# Fitting a helical minibinder to a muconolactone isomerase domain

This site asks a binder to handle three kinds of chemistry at once: a nonpolar helix face, the charged side chains around it, and the backbone hydrogen-bonding groups of neighbouring strands. The target is a bacterial muconolactone isomerase domain-containing protein, and the binder has 94 residues in three helices.

Target sequence: MKTHVWFAYALLIAAAAPLIAQPPVAVPTTAVMVRLTVKRDVDRPKLMKVMPEEVRATVRLYLDGKIQQWYSQSSGMGVVFIMNSTSVAEAKALINGLPLAKAGLADFEFTALGPLGPLRLLMGDPSKQ

Starting binder: SKKTYDDLIKQIRKVMRQVQGLIEGFEEKKAKGEDPKKNEKRVKKYKKLFKAAEEVLKEAKEKKKEDDPKVAKKLRDRLEEILVQAAPYMYGVA

Computed backbone of the complex, before any changes:
Amino acid sequence: MKTHVWFAYALLIAAAAPLIAQPPVAVPTTAVMVRLTVKRDVDRPKLMKVMPEEVRATVRLYLDGKIQQWYSQSSGMGVVFIMNSTSVAEAKALINGLPLAKAGLADFEFTALGPLGPLRLLMGDPSKQ
Amino acid sequence: SKKTYDDLIKQIRKVMRQVQGLIEGFEEKKAKGEDPKKNEKRVKKYKKLFKAAEEVLKEAKEKKKEDDPKVAKKLRDRLEEILVQAAPYMYGVA
């Protein structure tokens, strides 16, 4: 490919790089979202026996900074955590230690989170990779 | 450390916002006629929890410069107890 043609082609690819041929830019994991949903058919006496220790264990994670944000789900039974974990495995290890997890009374969904990839592209530094 | 108190103060304020949101929800349900006696009782309970959190916040601010880790732990334990009482509704189980 000629040098100036390659540069012009690279310019077109750079203008449309997310759309055409650039390898995906890995987004590092800087947080993990955990959705805790209490099972619908749970034995309520068993649940209510476990809940005090669940809350104490969760509060300790929250006050220790392992859980950065803690929300109620607006409907249904459960909560959402934003954890400062850098991997889903790290978050799972902490969450699997919770009483609701040990008792099998809740379902957990883990989502790795990172910085906004499109915002980095707007700043002109697509992580150099 | 004083950074420990800053983090505690931030967490107390987050707890206060969460409890205030619950109070507002209970007041809205009461105003709509949804279980008004039950929701009035909830409003009263959660207003007491909010006031307890305000007291923890006030003491955390006053004690920050002394930076005593035993005092910080006692304040954290008090905040923990407030959350233990508030959190069952936050899970939708109360």

The structures are predicted, and every binding outcome is inferred from them rather than measured.

At the start, binder helix 3 lays L83, V84 and A87 across target V55, V59, Y62 and W70. Binder R76, E80 and E81 pair with target D64, R60 and R56 respectively, while binder M90 and Y91 reach the strands. Helix 1 runs past target Y62 and L63. Each step edits the working design, meaning the best so far, and is compared with it. Residues belong to the binder unless marked as the target's.

## Helix 3 and its tail

Step 1 makes R76I, L83F and M90H. The predicted effect on affinity is detrimental. The edits remove the charge that pairs with target D64, enlarge a leucine seated against target V59, Y62 and W70, and make position 90 more polar. The variant has no reliable placement, so the damage cannot be localized.

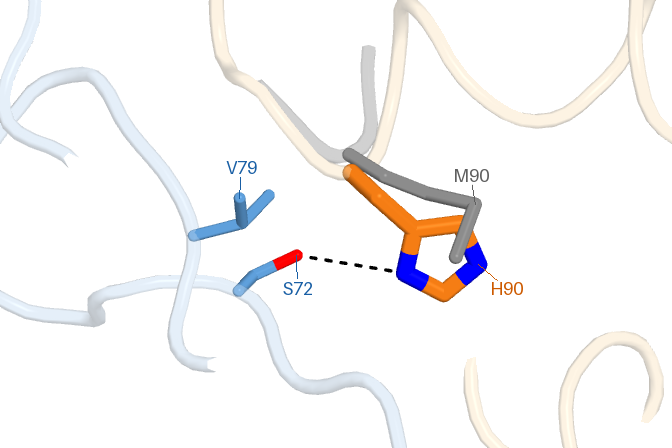
M90H near target S72 and V79, with the old side chain gray, the new one orange and target residues blue. Each close-up shows one of several predicted models, with close polar atoms joined by dashes; the description keeps to bonds found in a majority of the models.

Step 2 sets E81Y and G92Y against the working design, and predicted binding is worse. E81 ordinarily pairs with target R56, and G92 grazes target M77. No dependable complex emerges; either the lost charge or a bulky ring replacing a flexible glycine could be responsible.

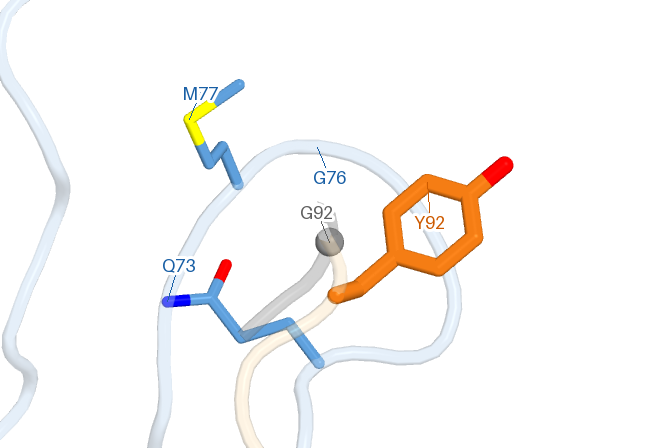
G92Y beside target Q73, G76 and M77.

## The surface around the interface

Were the binder to take on K10D and E24D, as in step 3, the expected result would be improved binding. Neither helix 1 position holds a steady contact with the target, before or after. V93 gains packing on target M77, but any link to these edits is indirect. Both are carried forward.

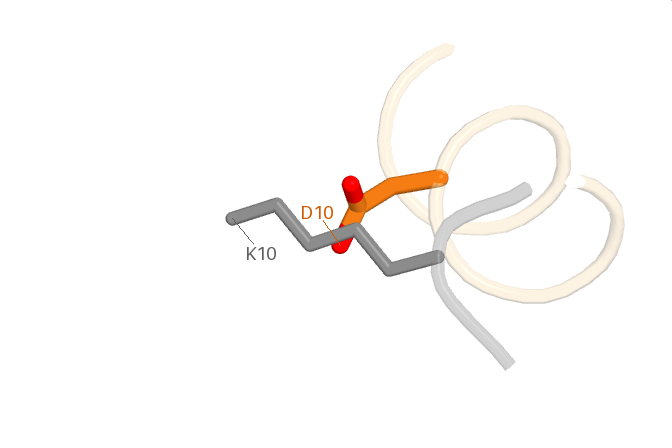
K10D, with no target residue near enough to draw.

What E55K and A94V do to modelled binding in step 4 is strengthen it. Neither site engages the target consistently, and packing is actually lost between L83 and target L63, and between Y91 and target L36. The contacts do not explain the gain. Both edits join the working design.

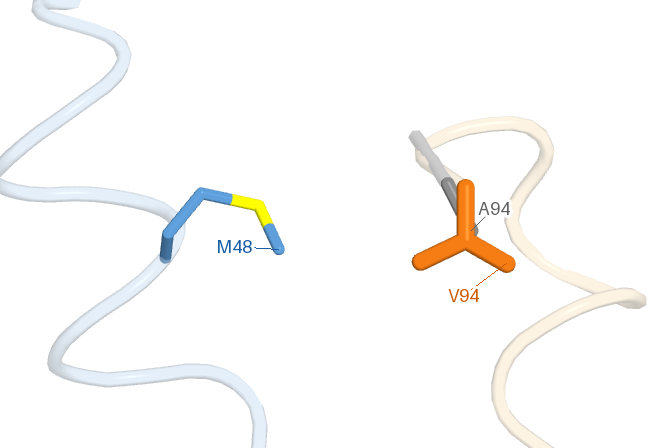
A94V near target M48.

## The charged rim and the Y91 pocket

Step 5 brings Q11N and R76L, and the predicted hold on the target is far looser. Position 11 remains a glancing contact, while L76 merely brushes target L63 where arginine paired with target D64. E80 also loses its salt bridges to target R56 and R60, suggesting a wider disruption of charge pairing.

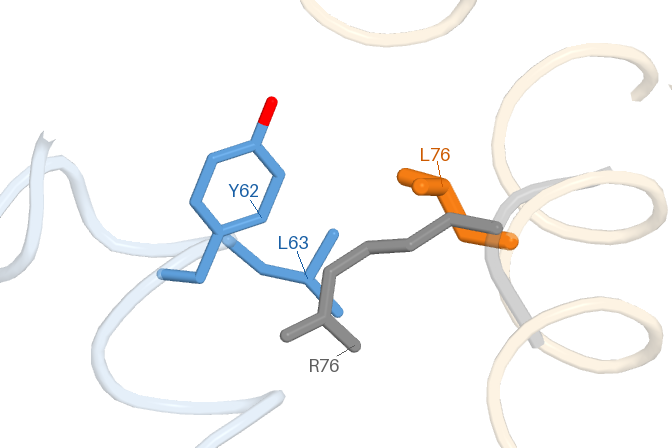
R76L near target Y62 and L63, with the old binder laid onto the new pose.

After D10R and I12V in step 6, computed binding moves neither appreciably up nor down. Both positions stay clear of steady target contact, and although R76 gains packing on target L63, the working design stands.

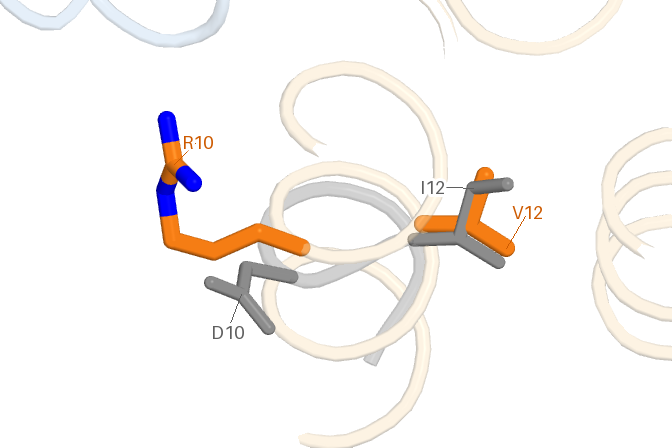
D10R and I12V, with no target residue within drawing range.

In step 7, the expected effect of E80L and M90I on affinity is severely detrimental. L80 packs against target R56 and V59 but cannot replace glutamate's salt bridges. I90 keeps the backbone hydrogen bond to target S72 yet loses methionine's packing on target W70 and Y71. New nonpolar contacts elsewhere apparently fail to compensate.

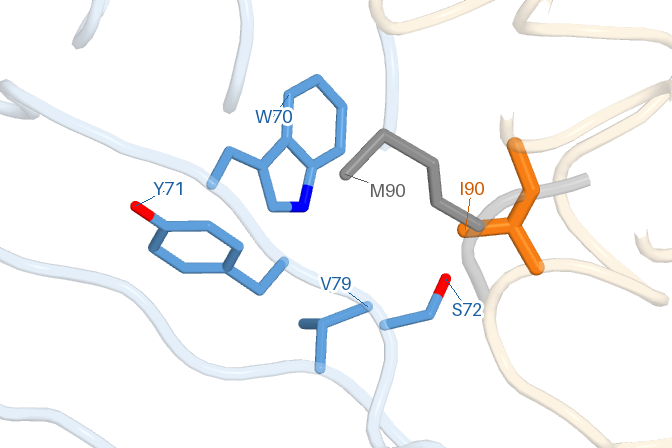
M90I among target W70, Y71, S72 and V79.

Step 8 compares a V84I, Y91M and V94Y variant with the working design, and its predicted binding is much worse. Y91 sits among target M51, E54, V55, W70 and V79, hydrogen-bonding to target T58 and, backbone to backbone, to target G78. Methionine keeps some packing but neither bond. I84 retains valine's partners and Y94 only skims the target, making Y91M the likeliest cause, though it is not isolated.

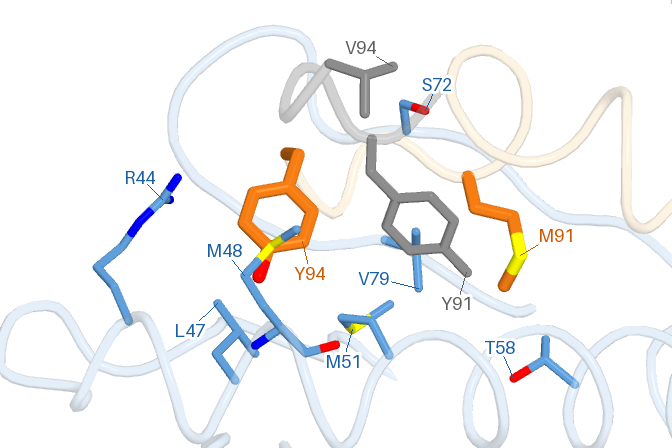
Y91M and V94Y near target R44, M48, M51, T58 and S72, with the old binder laid onto the new pose.

Taking on E80W and M90L in step 9 would bring a large predicted loss of binding. The complex is too uncertain to read new contacts from. As in step 7, the acid facing target R56 and R60 goes together with the methionine lying on target W70 and Y71, so their contributions remain entangled.

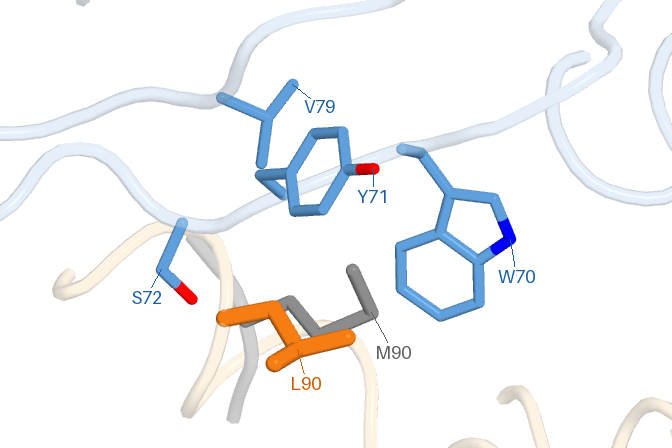
M90L beside target W70, Y71, S72 and V79.

What Q11D and Y91F do in step 10 is sharply weaken predicted binding. Phenylalanine lacks the hydroxyl that can bond to target T58, while aspartate adds a charge where Q11 grazes target L63. With no convincing docked arrangement, either could be at fault.

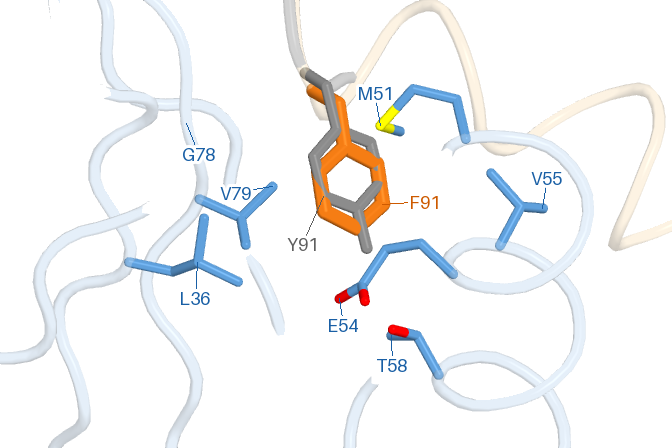
Y91F among target L36, M51, E54, V55, T58, G78 and V79.

Step 11 introduces K3F and Y91H, and the modelled grip is far looser. Again the binder finds no trustworthy position. K3 has no regular target partner, so suspicion falls on histidine, which is shorter and more polar than tyrosine and probably fills this largely nonpolar pocket poorly.

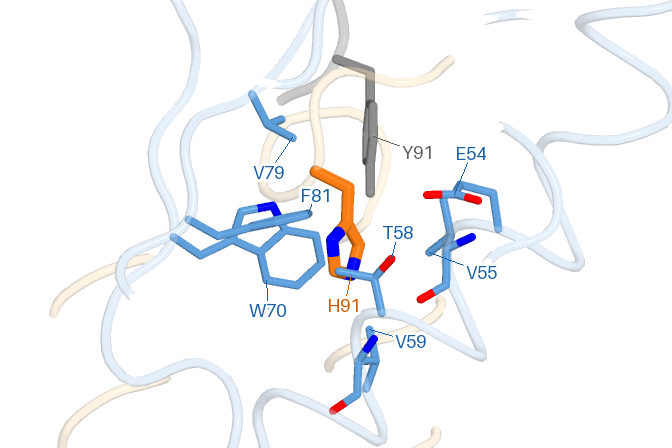
Y91H laid onto the earlier pose, near target V55, T58, W70, V79 and F81.

With Q11D and V93P in step 12, computed binding moves steeply downward. V93 touches target M51 and M77, and its backbone hydrogen-bonds to target R44. Proline could constrain the tail out of that arrangement, but the new geometry is unresolved, and Q11D is shared with step 10.

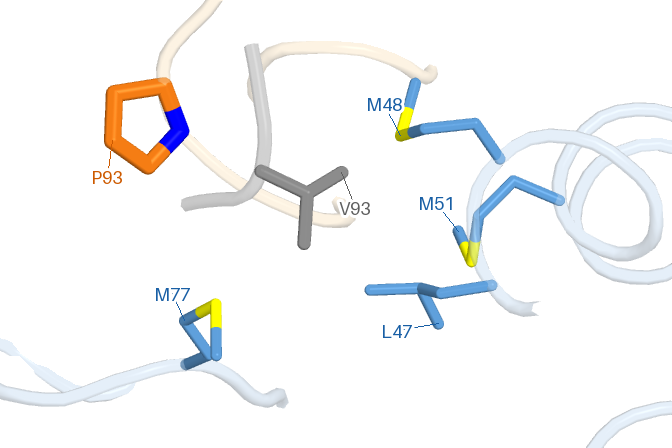
V93P laid onto the earlier pose, near target L47, M48, M51 and M77.

## The flank at target Y62 and L63

Step 13 makes Q11I and L79Q, with a strongly detrimental predicted effect on affinity. I11 gains packing on target Y62 and L63, but Q79 gives up leucine's contact with target L63. The binder shifts, and R76, E80 and E81 lose salt bridges, which plausibly outweighs the new packing.

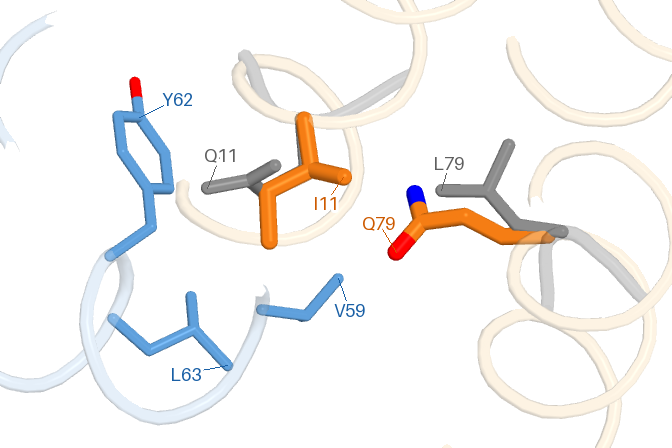
Q11I and L79Q near target V59, Y62 and L63, with the old binder laid onto the new pose.

Step 14 weighs Q18P and Y46M against the working design, and binding is predicted to be better. P18 gives up glutamine's hydrogen bond to the backbone of target W70 and only brushes target Y62; position 46 has no lasting contact. The R76 salt bridge and L79 packing also go, but K14 gains hydrogen bonds to the backbone of target Y62 and I67. Proline often distorts a helix and may reposition K14 here, though neither edit is tested alone. Both are kept.

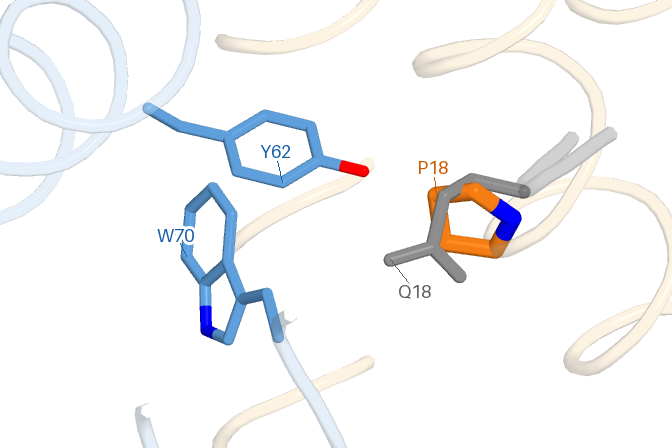
Q18P beside target Y62 and W70.

Were the binder to adopt K14W, E80L and G92Y in step 15, the expected result would be a large loss of binding. Tryptophan removes the amine suited to the backbone carbonyls of target Y62 and I67, and leucine removes the acid paired with target R60. No pose is credible, and E80L and G92Y have each appeared in earlier losses, so K14W cannot be singled out.

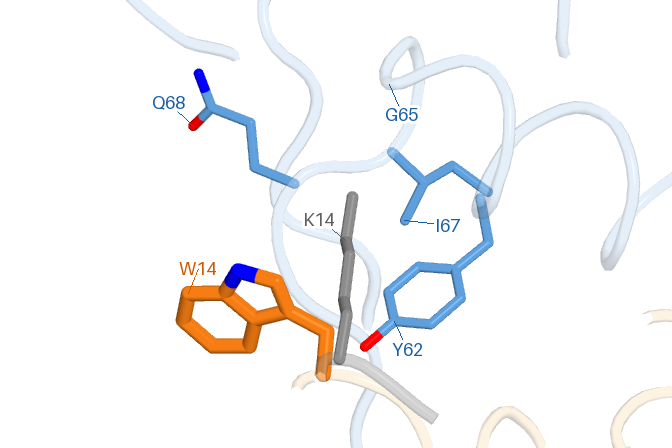
K14W laid onto the earlier pose, near target Y62, G65, I67 and Q68.

## The nonpolar centre and helix 1

What M90W and Y91F do to modelled binding in step 16 is weaken it greatly. W90 still touches target W70 but loses target Y71 and the backbone bond to target S72. F91 holds none of tyrosine's contacts steadily. The hydroxyl may be what seats the ring, or the bulky neighbour may dislodge it.

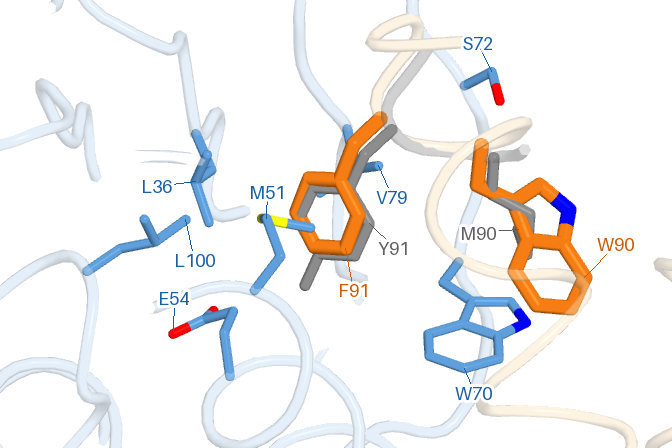
M90W and Y91F near target L36, M51, W70, S72 and V79.

Step 17 makes L83I and V84Q, and the predicted hold is much looser. I83 packs on target V55 and V59 but loses target Y62 and W70, while Q84 hydrogen-bonds to the backbone of target P52. The binder moves, and Q11 and K14 lose bonds to the target backbone. Altered branching and added polarity may both disturb the central fit.

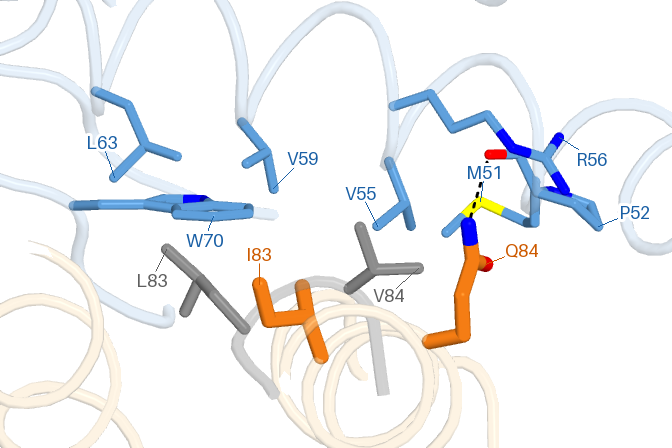
L83I and V84Q near target P52, V55, R56, V59 and W70.

After T4I, I12V and E28A in step 18, computed binding moves upward. None of these helix 1 positions keeps a target contact. R76 regains its salt bridge with target D64, while Y91 loses a hydrogen bond to target E54. The benefit looks indirect, and I12V was also part of the neutral step 6. All three edits are carried forward.

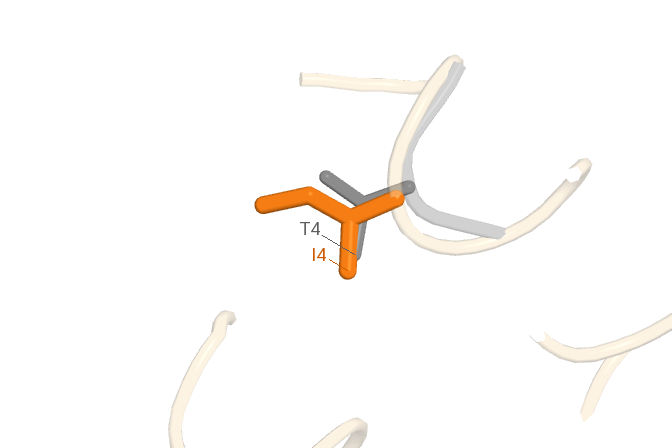
T4I, with no target residue close enough to show.

Step 19 pairs K14E with V84L, and the expected effect on affinity is heavily detrimental. E14 barely reaches target Y62, and a carboxylate cannot donate lysine's hydrogen bonds to backbone carbonyls. L84 keeps valine's partners, which points toward K14E, although the extra bulk may contribute. E81 also loses its salt bridge to target R56, and M90 its packing on target Y71.

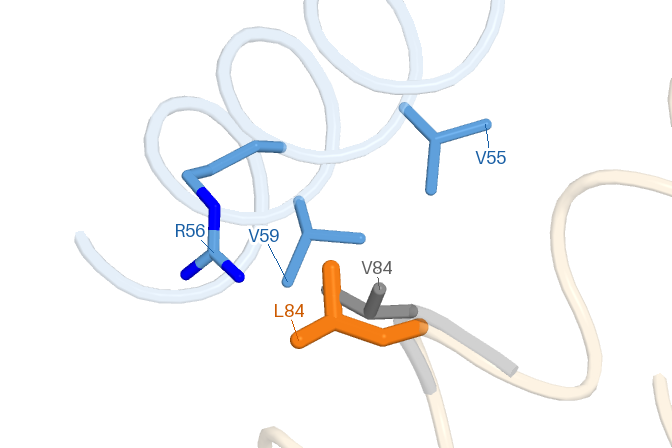
V84L against target V55, R56 and V59.

## The whole interface

The best design comes from step 18 and is predicted to bind far better than the start. It carries T4I, K10D, I12V, Q18P, E24D, E28A, Y46M, E55K and A94V, and its interface is modelled with confidence.

Final binder: SKKIYDDLIDQVRKVMRPVQGLIDGFEAKKAKGEDPKKNEKRVKKMKKLFKAAEKVLKEAKEKKKEDDPKVAKKLRDRLEEILVQAAPYMYGVV

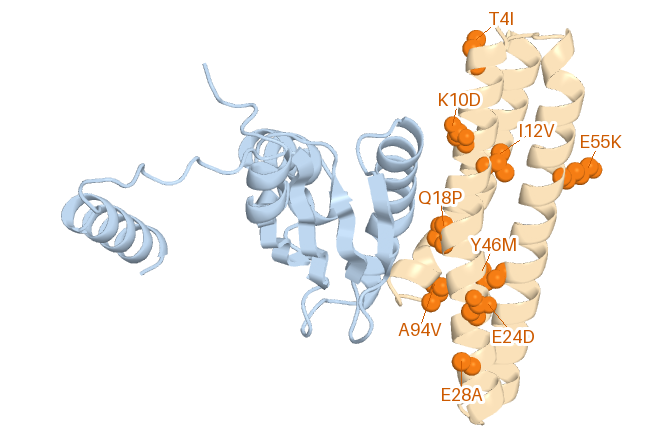
The final complex, with the target pale blue, the binder pale orange and side chains that differ from the start as orange spheres.

The predictions favor preserving the contact face of helix 3 and tuning the rest: apart from Q18P, every retained edit lies at a position without steady target contact. Because edits always come in groups, preferences at single positions are inferences.

At the centre, the favored design sets nonpolar L83, V84, A87 and P88 against target V55, V59, Y62 and W70. It keeps tyrosine at 91 to fill the pocket and bond to target T58, flexible methionine at 90 against target W70 and Y71, and G92 and V93 in the tail. Around the rim, it offers acids at 80 and 81 to target R56 and R60, and hydrogen-bond donors Q11 and K14 to the target backbone. R76 complements target D64, although one predicted gain comes despite losing that pair.

The predictions argue against trading rim charges for hydrophobic side chains, replacing the lysine at 14, or reshaping the central side chains. Even conservative-looking replacements of L83, V84, M90 and Y91 appear only in variants expected to bind worse.